# Residue swaps in a minibinder against type III pantothenate kinase

The target is type III pantothenate kinase from Bacteroidales.

Target sequence: MHPGRDLLVIDAGTAITFELIEASGLYVGGNISPGLTTRFKALNFYTKRLPLVTEQEDVPLIGRHTEEAVRAGVVNGMIYEIRGYMETLRERYPDLLVFLTGGHSFYFERRLKKHTFAGLYADINLVLTGLNRILEYNVEN

Starting sequence of the 72-residue minibinder: SDKRLKKIAEKIIELGGDAWSETFNLLKDLSDDELVKVGEFLIEETDDPQILSTFRRLAKAVLTINFIKNNQ

Predicted starting complex, target first:
């Protein structure tokens, strides 16, 4: 109904997910990839003792030390993934509204605000937060 | 009513975790409070992680649409 705009919903949580809804309300489909913390944990778990890295505000494009390299690779890789979906989808959906949510939404919004997005929002409210906690608790346990 | 929301949850379970478009169509006109109630009924009625994961993703999409409508 309203808006009469095509919508990409990005949820930057335990997984990063992409849901595409056309302006008509038609759900087209979506994609699922590992989220920020999950990628850091995977590198620590599956390699020969790469350190467990966490997000930081300062992230270089190219790391010069092990921890920097892990952080730069994961964070910049996810930024390119988000940009890639937005740019590619905008070829078919020129008026695409992109909405960013989830636990890492503010972290990515700050890094994506550089000029490549229109209509990008980060929003966490009590109902959305409550629903996530209920469903994540039961799914993970 | 709670009966309607319980029936929606039952239908989601019948459809299965790969019925994304059909599940979205069941959810897309629900209020935020109704979505939470459907989620609560689903947790009571199934342990299937695929169904619960699909519900969570699609419910978040509907919550986002409701937020956008209310803040246009």
């Amino acid at each position: 109904m309203h808006p009469g705009r095509d919508l990409l919903v990005i949820d930057a949580g335990t997984a990063i997910t992409f849901e595409l809804i056309e302006a008509s309300g038609l759900y087209v489909g979506g994609n699922i990839s590992p989220g920020l913390t999950t990628r850091f944990k995977a590198l620590n778990f599956y390699t020969k003792r790469l350190p467990l890295v966490t997000e930081q505000e300062d992230v270089p494009l190219i790391g010069r030390h092990t921890e920097e390299a892990v952080r730069a690779g994961v964070v910049n890789g996810m930024i390119y993934e988000i940009r890639g979906y937005m740019e590619t989808l905008r070829e078919r959906y020129p008026d695409l509204l992109v909405f960013l949510t989830g636990g890492h939404s503010f972290y990515f919004e700050r890094r994506l605000k550089k000029h490549t997005f229109a209509g990008l929002y980060a929003d966490i409210n009590l109902v959305l937060t409550g629903l996530n906690r209920i469903l994540e608790y039961n799914v993970e346990n | 009513s709670d009966k309607r929301l319980k029936k929606i949850a039952e239908k989601i379970i019948e459809l299965g975790g790969d019925a994304w478009s059909e599940t979205f169509n069941l959810l897309k006109d629900l209020s935020d409070d109704e979505l939470v109630k459907v989620g609560e009924f689903l947790i009571e009625e199934t342990d299937d992680p695929q169904i619960l994961s699909t519900f969570r993703r699609l419910a978040k999409a509907v919550l986002t649409i409701n937020f956008i409508k209310n803040n246009q």

All structures and binding effects described here are computed predictions, not measurements.

1. What does F24N+I43S+R57K+Q72H do to binding? It is predicted to impair binding severely, so the starting sequence remains the working design. Before the swaps, binder R57 forms a salt bridge with target E19, hydrogen-bonds to Y27 and lies along T17 and I32. Binder F24 rests on target I21 and Y27, binder I43 meets target I134, and binder Q72 has no steady partner. The mutant cannot be placed on the target with confidence. Losing two hydrophobic side chains and arginine's branched tip could explain this, but no one swap can be blamed.

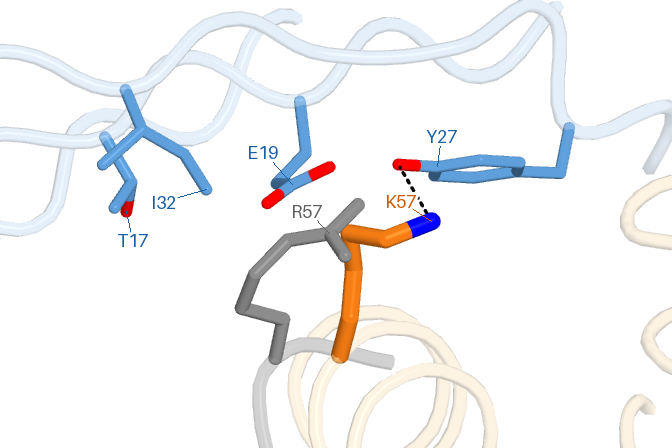
R57K beside target T17, E19, Y27 and I32, with the old side chain in gray, the new one in orange and target residues in blue. These views use one predicted model apiece and draw its polar contacts as dashes; the discussion ignores those that don't recur across predictions.

2. What verdict would you give L52F? Neutral; predicted binding is about level, and the swap is not kept. Binder L52, in helix 4, has no steady contact, while phenylalanine reaches target V139. This extra contact near the end of the target chain apparently adds little.

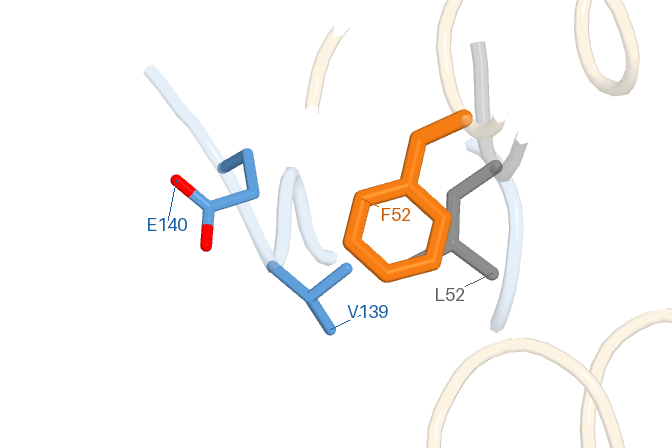
L52F with target V139 and E140.

3. Would leaving out W20H+I43L+K60N+I65T mean missing a better binder? No; predicted binding declines, and the working design stands. Binder W20 covers target Y27 and G30, whereas histidine keeps only Y27. Binder K60 has a salt bridge to target D11 and a hydrogen bond to N132, which asparagine replaces with a hydrogen bond to D11. Binder positions 43 and 65 now only graze target I134 and L7, respectively. Thinner packing at several places is a plausible cause, though the swaps cannot be separated.

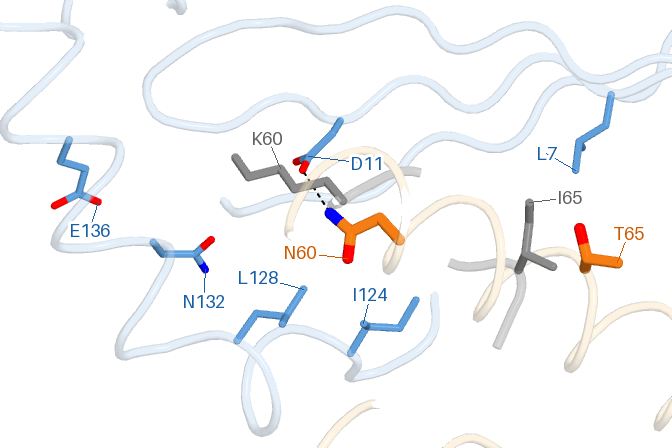
K60N and I65T among target residues including L7, D11 and N132.

4. Is there any binding benefit from A61M? None; it is a predicted liability, and alanine stays. Binder A61, in helix 4, lightly brushes target V9, E19 and I21. Methionine presses against all of them, and binder E40 and I65 gain contacts with target I134 and M1, respectively. More contact need not mean a better fit: the longer side chain may crowd a space suited to alanine, or shield the charge of target E19 from water.

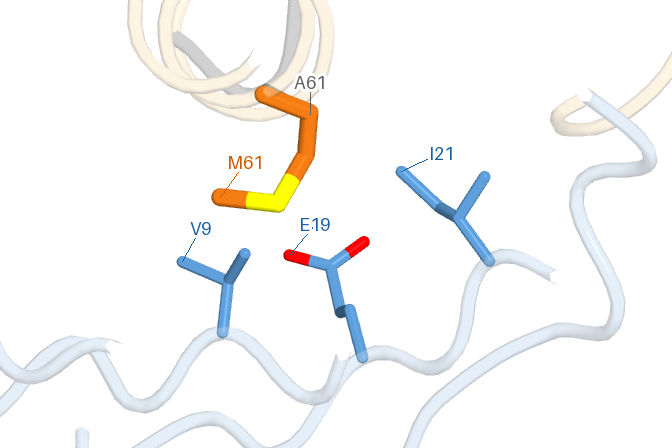
A61M with target V9, E19 and I21.

5. Does L63F compromise binding? No, modelled binding is essentially intact, though the swap is not adopted. Binder L63, in helix 4, sits against target L128 and L131. Phenylalanine meets target L135 instead, while binder I65 picks up target M1. Exchanging one set of hydrophobic contacts for another seems to be an even trade.

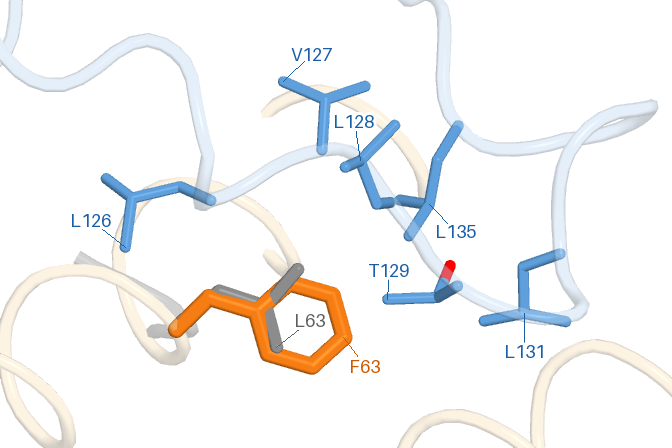
L63F among target residues including L128, L131 and L135.

6. Which binds more strongly, F55V or the working design? Neither; they are predicted to be about equivalent, and F55 stays. This helix 4 ring leans on target L131, while the shorter valine has no steady contact. The ring's contact therefore appears dispensable.

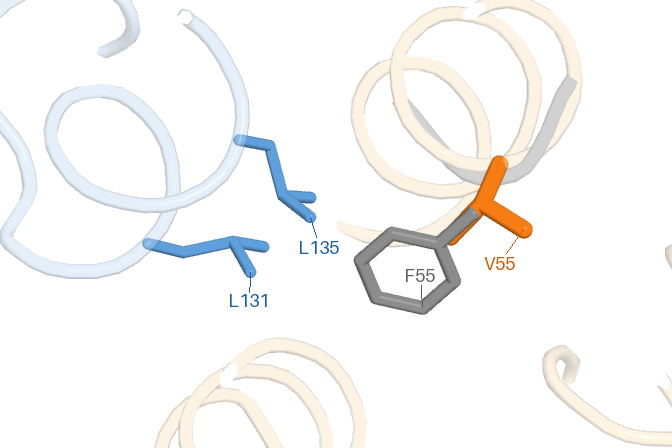
F55V with target L131 and L135.

7. What does T64K do to binding? It greatly weakens predicted binding and is discarded. Binder T64, in helix 4, nestles against target V9 and F99. Lysine keeps those neighbours and also reaches target T101, so lost contact is not the explanation. More likely, a long, charged side chain is costly to bury among largely nonpolar strand residues with no salt bridge to compensate.

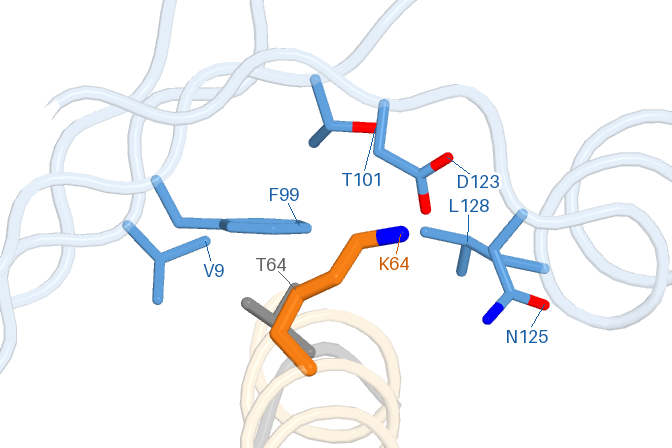
T64K among target residues including V9, F99 and T101.

8. How would you judge L52I? Neutral; computed binding hardly moves, and leucine is retained. Where binder L52 has no steady partner, isoleucine just grazes target N138. Elsewhere, binder T64 and F67 gain contact with target L126, and binder I43 loses target I134. These shifts seem either to cancel or to matter little.

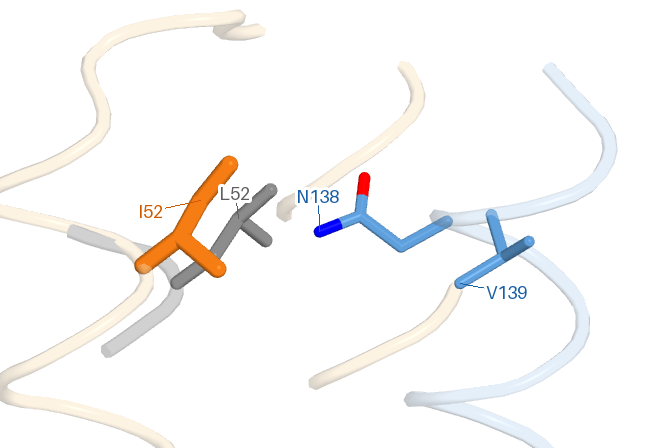
L52I with target N138 and V139.

9. Would skipping K60T mean missing a better binder? Yes; it is predicted to bind better and becomes the working design. Binder K60, in helix 4, gives up its salt bridge to target D11 and its hydrogen bond to N132, while threonine fits against target D11 and L128. Binder L63 also loses target L131, and binder I68 loses target L97. The contacts alone do not explain the gain. Perhaps a compact side chain fits more easily here, and the salt bridge does not repay the cost of confining lysine away from water.

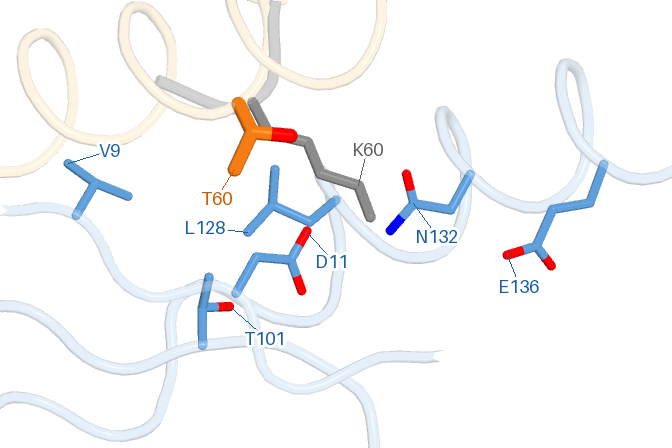
K60T among target residues including D11, L128 and N132.

10. Is there any binding benefit from F24I+D29L+L52F+F67V? No clear benefit or harm is predicted, and none of the swaps is kept. Binder position 24 loses target I21 but keeps Y27, and binder loop position 29 still has no steady partner. Binder F52 firms up a faint contact with target L135, which binder R56 loses. At binder position 67, valine trades target F99 for L120 and retains I124. Gains and losses may offset each other, so no swap is shown to be neutral by this mutant alone.

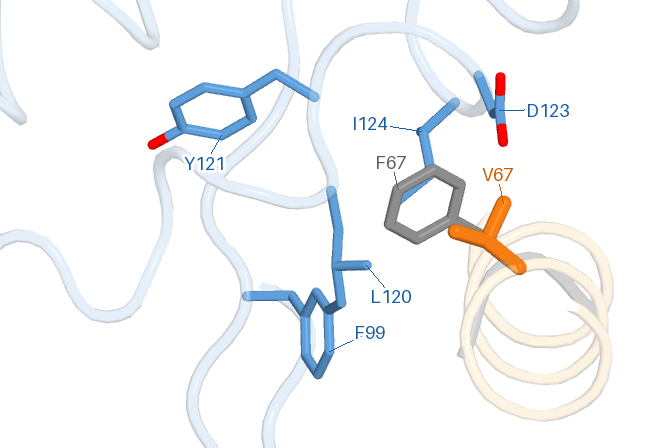
F67V among target residues including F99, L120 and I124.

11. Does V36L compromise binding? No, expected binding stays about the same, and the working design is unchanged. Binder V36, in helix 3, only skims target L131 and I134. The longer leucine settles against both and against target V127 and G130, while binder I43 gains target L135 and binder I68 regains target L97. Leucine suits this nonpolar helix face, and the contacts do not reveal why no gain follows.

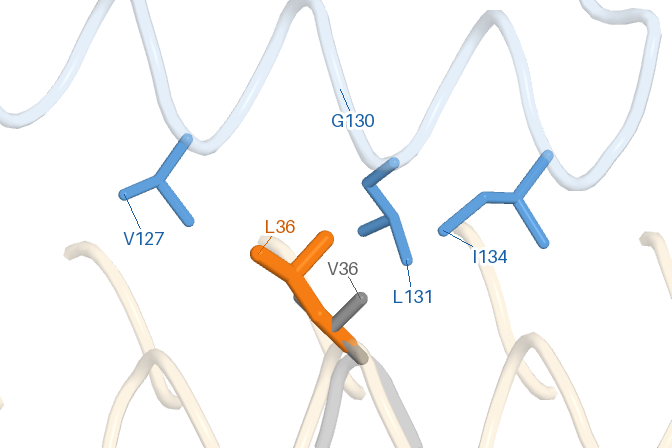
V36L with target V127, G130, L131 and I134.

12. Which binds more strongly, S53F or the working design? The mutant is predicted to be stronger, and it is carried forward. Binder S53, in helix 4, makes no steady contact, whereas phenylalanine lies on target T17 and I32, strand residues that binder R57 also touches. The ring probably helps by covering nonpolar surface that the small, polar serine leaves open. Farther along, binder F67 shifts from target I124 to L120.

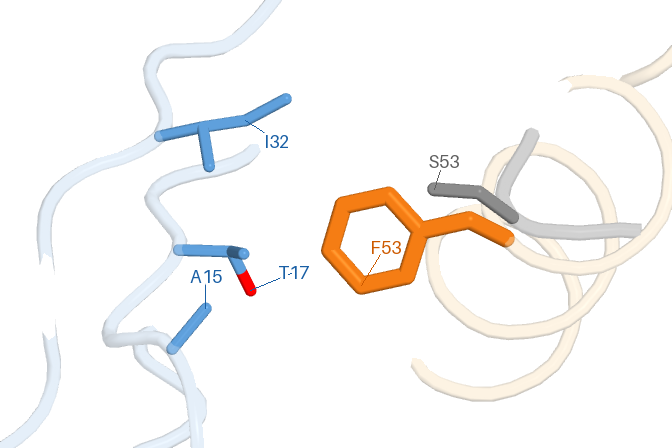
S53F with target A15, T17 and I32.

13. What does V36L+L58M+L63M+N70R do to binding? It enhances predicted binding, and all four swaps enter the working design. Binder L36 turns glancing contacts with target V127 and L131 into firm ones. Binder M58 rests on target Y27 as leucine does, binder M63 keeps target V127 but gives up I124 and L128, and binder position 70 has no steady contact before or after. Flexible methionines may ease the fit, but no swap can take the credit. V36L alone is neutral in an earlier background, which suggests that the other swaps or the combination matter.

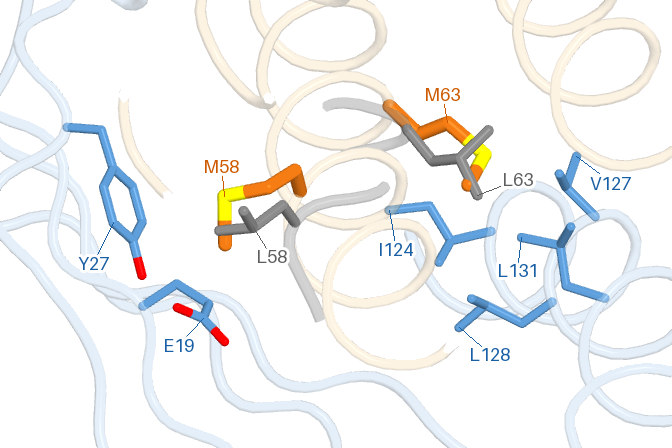
L63M and L58M among target residues including Y27, I124, V127 and L128.

14. What verdict would you give F53M+R56I+M58K+F67V? Strongly unfavourable; predicted binding falls sharply, and the mutant is set aside. In the working design, binder R56 now has a salt bridge to target D11 and a hydrogen bond to N132. Isoleucine offers only nonpolar contact with target I134 and L135. Binder M53 loses target I32 and merely brushes A15 and T17, while binder V67 loses target L120 and scarcely reaches F99. Binder K58 gains a salt bridge to target E19 and a hydrogen bond to Y27, but binder R57 loses its own bond to that tyrosine. The combined losses probably outweigh the new bonds, though each swap's share is unknown.

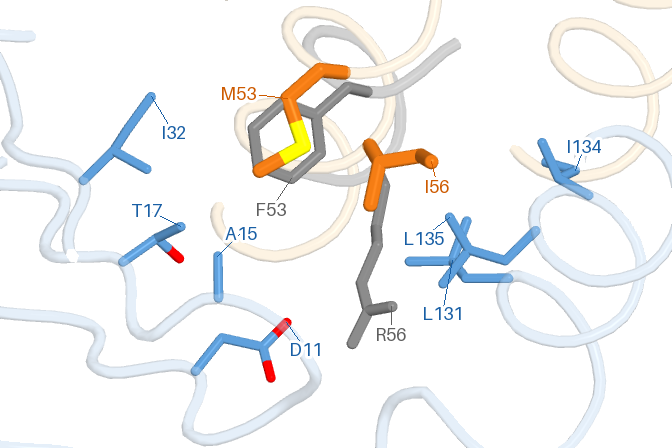
R56I and F53M among target residues including D11, T17, I32 and L135.

15. Would passing over F67Y mean missing a better binder? No; it is expected to bind about the same, so F67 stays. This binder ring, late in helix 4, touches target F99 and L120. Tyrosine keeps target F99 and meets Y121 in place of L120. Aromatic packing is preserved, and the hydroxyl brings no evident advantage.

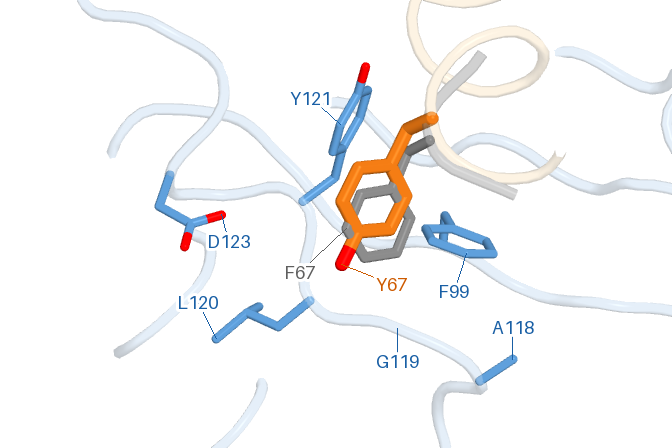
F67Y among target residues including F99, L120 and Y121.

16. Is there any binding benefit from F67H? The prediction shows neither benefit nor harm to speak of, and the swap is not taken up. Histidine keeps the binder's contact with target F99 but loses target L120. Together with the tyrosine result, this suggests that the leucine contact is optional and that the position tolerates a more polar ring.

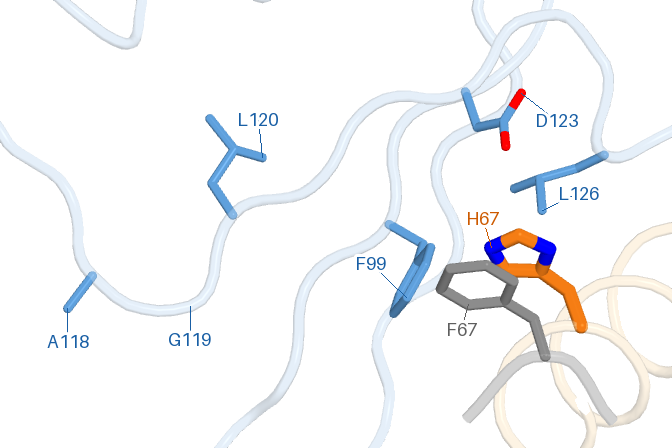
F67H among target residues including F99, L120 and D123.

17. Does S21A compromise binding? No, predicted binding holds roughly steady, and serine remains. Either residue at this position in binder helix 2 only grazes target Y27, so the hydroxyl seems to contribute little. Binder L36 also loses contact with target L131, at no apparent cost.

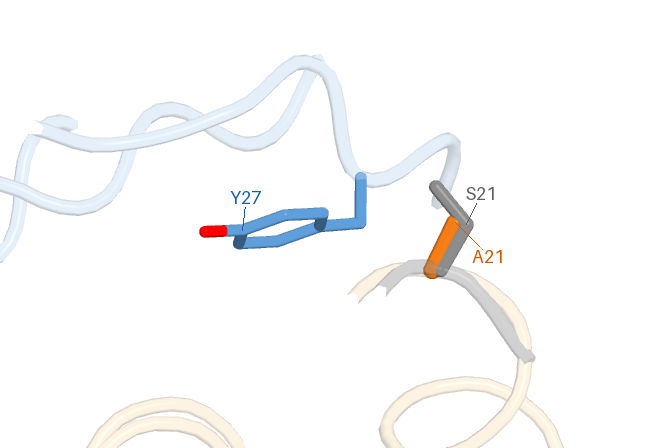
S21A with target Y27.

18. Which binds more strongly, I43V or the working design? Neither; their modelled binding is similar, and I43 stays. In binder helix 3, valine preserves the contact with target I134 and adds N138. Binder F53 also reaches target A15, and binder R56 gains a salt bridge to target E136. A slightly smaller nonpolar residue seems adequate, but why the added contacts bring no gain is unclear.

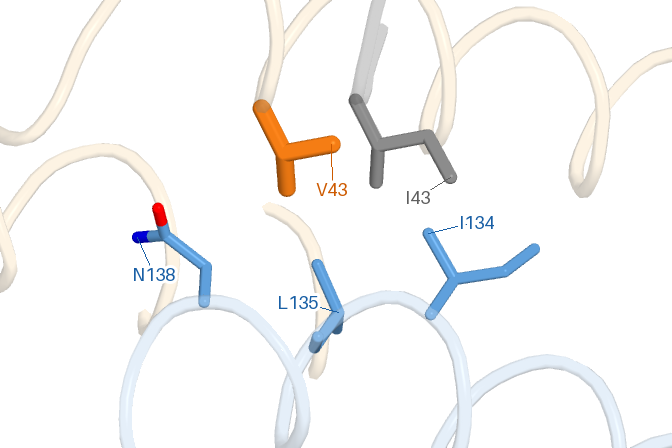
I43V with target I134, L135 and N138.

19. What does R56H do to binding? It leaves predicted binding about unchanged, and arginine is retained. Histidine replaces the salt bridge to target D11 with a hydrogen bond, keeps the bond to target N132 and the contact with L135, and adds L131. Elsewhere, binder F67 gains target Y121, while binder F53 and T64 lose target T17 and L7, respectively. Hydrogen bonding may thus be enough at binder position 56, even without a salt bridge.

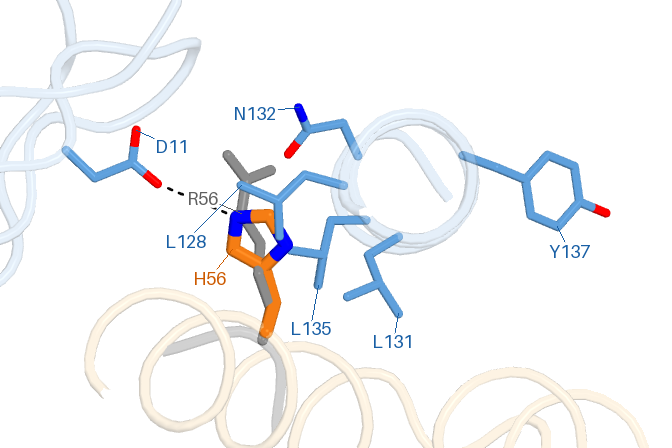
R56H among target residues including D11, L131, N132 and L135.

The best design overall is mutant 13, which carries V36L+S53F+L58M+K60T+L63M+N70R relative to the start. It is predicted to bind far better than the starting design, and its interface is modelled with confidence.

Final sequence: SDKRLKKIAEKIIELGGDAWSETFNLLKDLSDDELLKVGEFLIEETDDPQILFTFRRMATAVMTINFIKRNQ

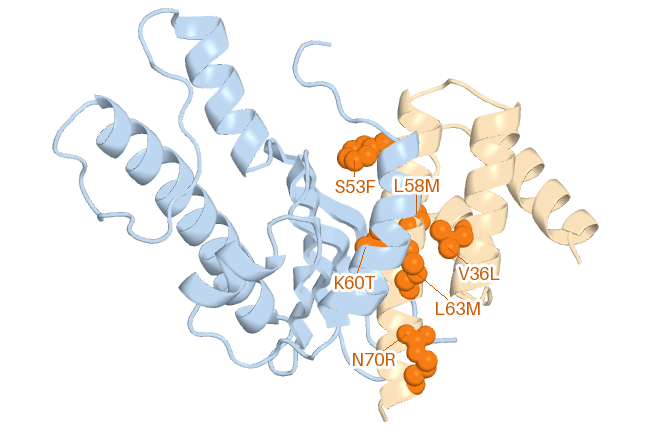
The whole final complex, with the target in pale blue, the binder in pale orange and the side chains that differ from the start as orange spheres.

The predictions favour a binder whose helix 4 carries most of the interface, spanning the target's strands and the helix beside them. The clearest preferences, each shown by a single swap, are phenylalanine over serine at binder position 53, against target T17 and I32, and compact threonine over lysine at binder position 60, against target L128. Small residues are also favoured at binder positions 61 and 64, near target V9.

For polar contacts, the favoured design pairs binder R57 with target E19 and Y27, and offers target D11 and N132 a hydrogen-bonding side chain at binder position 56, where arginine and histidine both serve. Around these, binder W20, F24 and M58 cover target Y27, and binder L36, I43 and M63 meet the helix face of target V127, L131 and I134. Binder I65 rests on target M1 and P3, and binder I68 on target L7, L97 and F99. Nonpolar side chains appear to suit these patches, although the case for them, as for binder R57, rests mostly on modelled contacts and grouped swaps. Binder positions 21, 52, 55 and 67 tolerate the single swaps tried.

The predictions argue against methionine's bulk at binder position 61 and, more strongly, against a long, charged residue at 64. They also disfavour combinations that thin the hydrophobic packing while disturbing the polar bonds to target D11 or E19. Extra contacts alone are a poor guide to predicted binding, which appears to depend more on whether a side chain's size and polarity suit its site.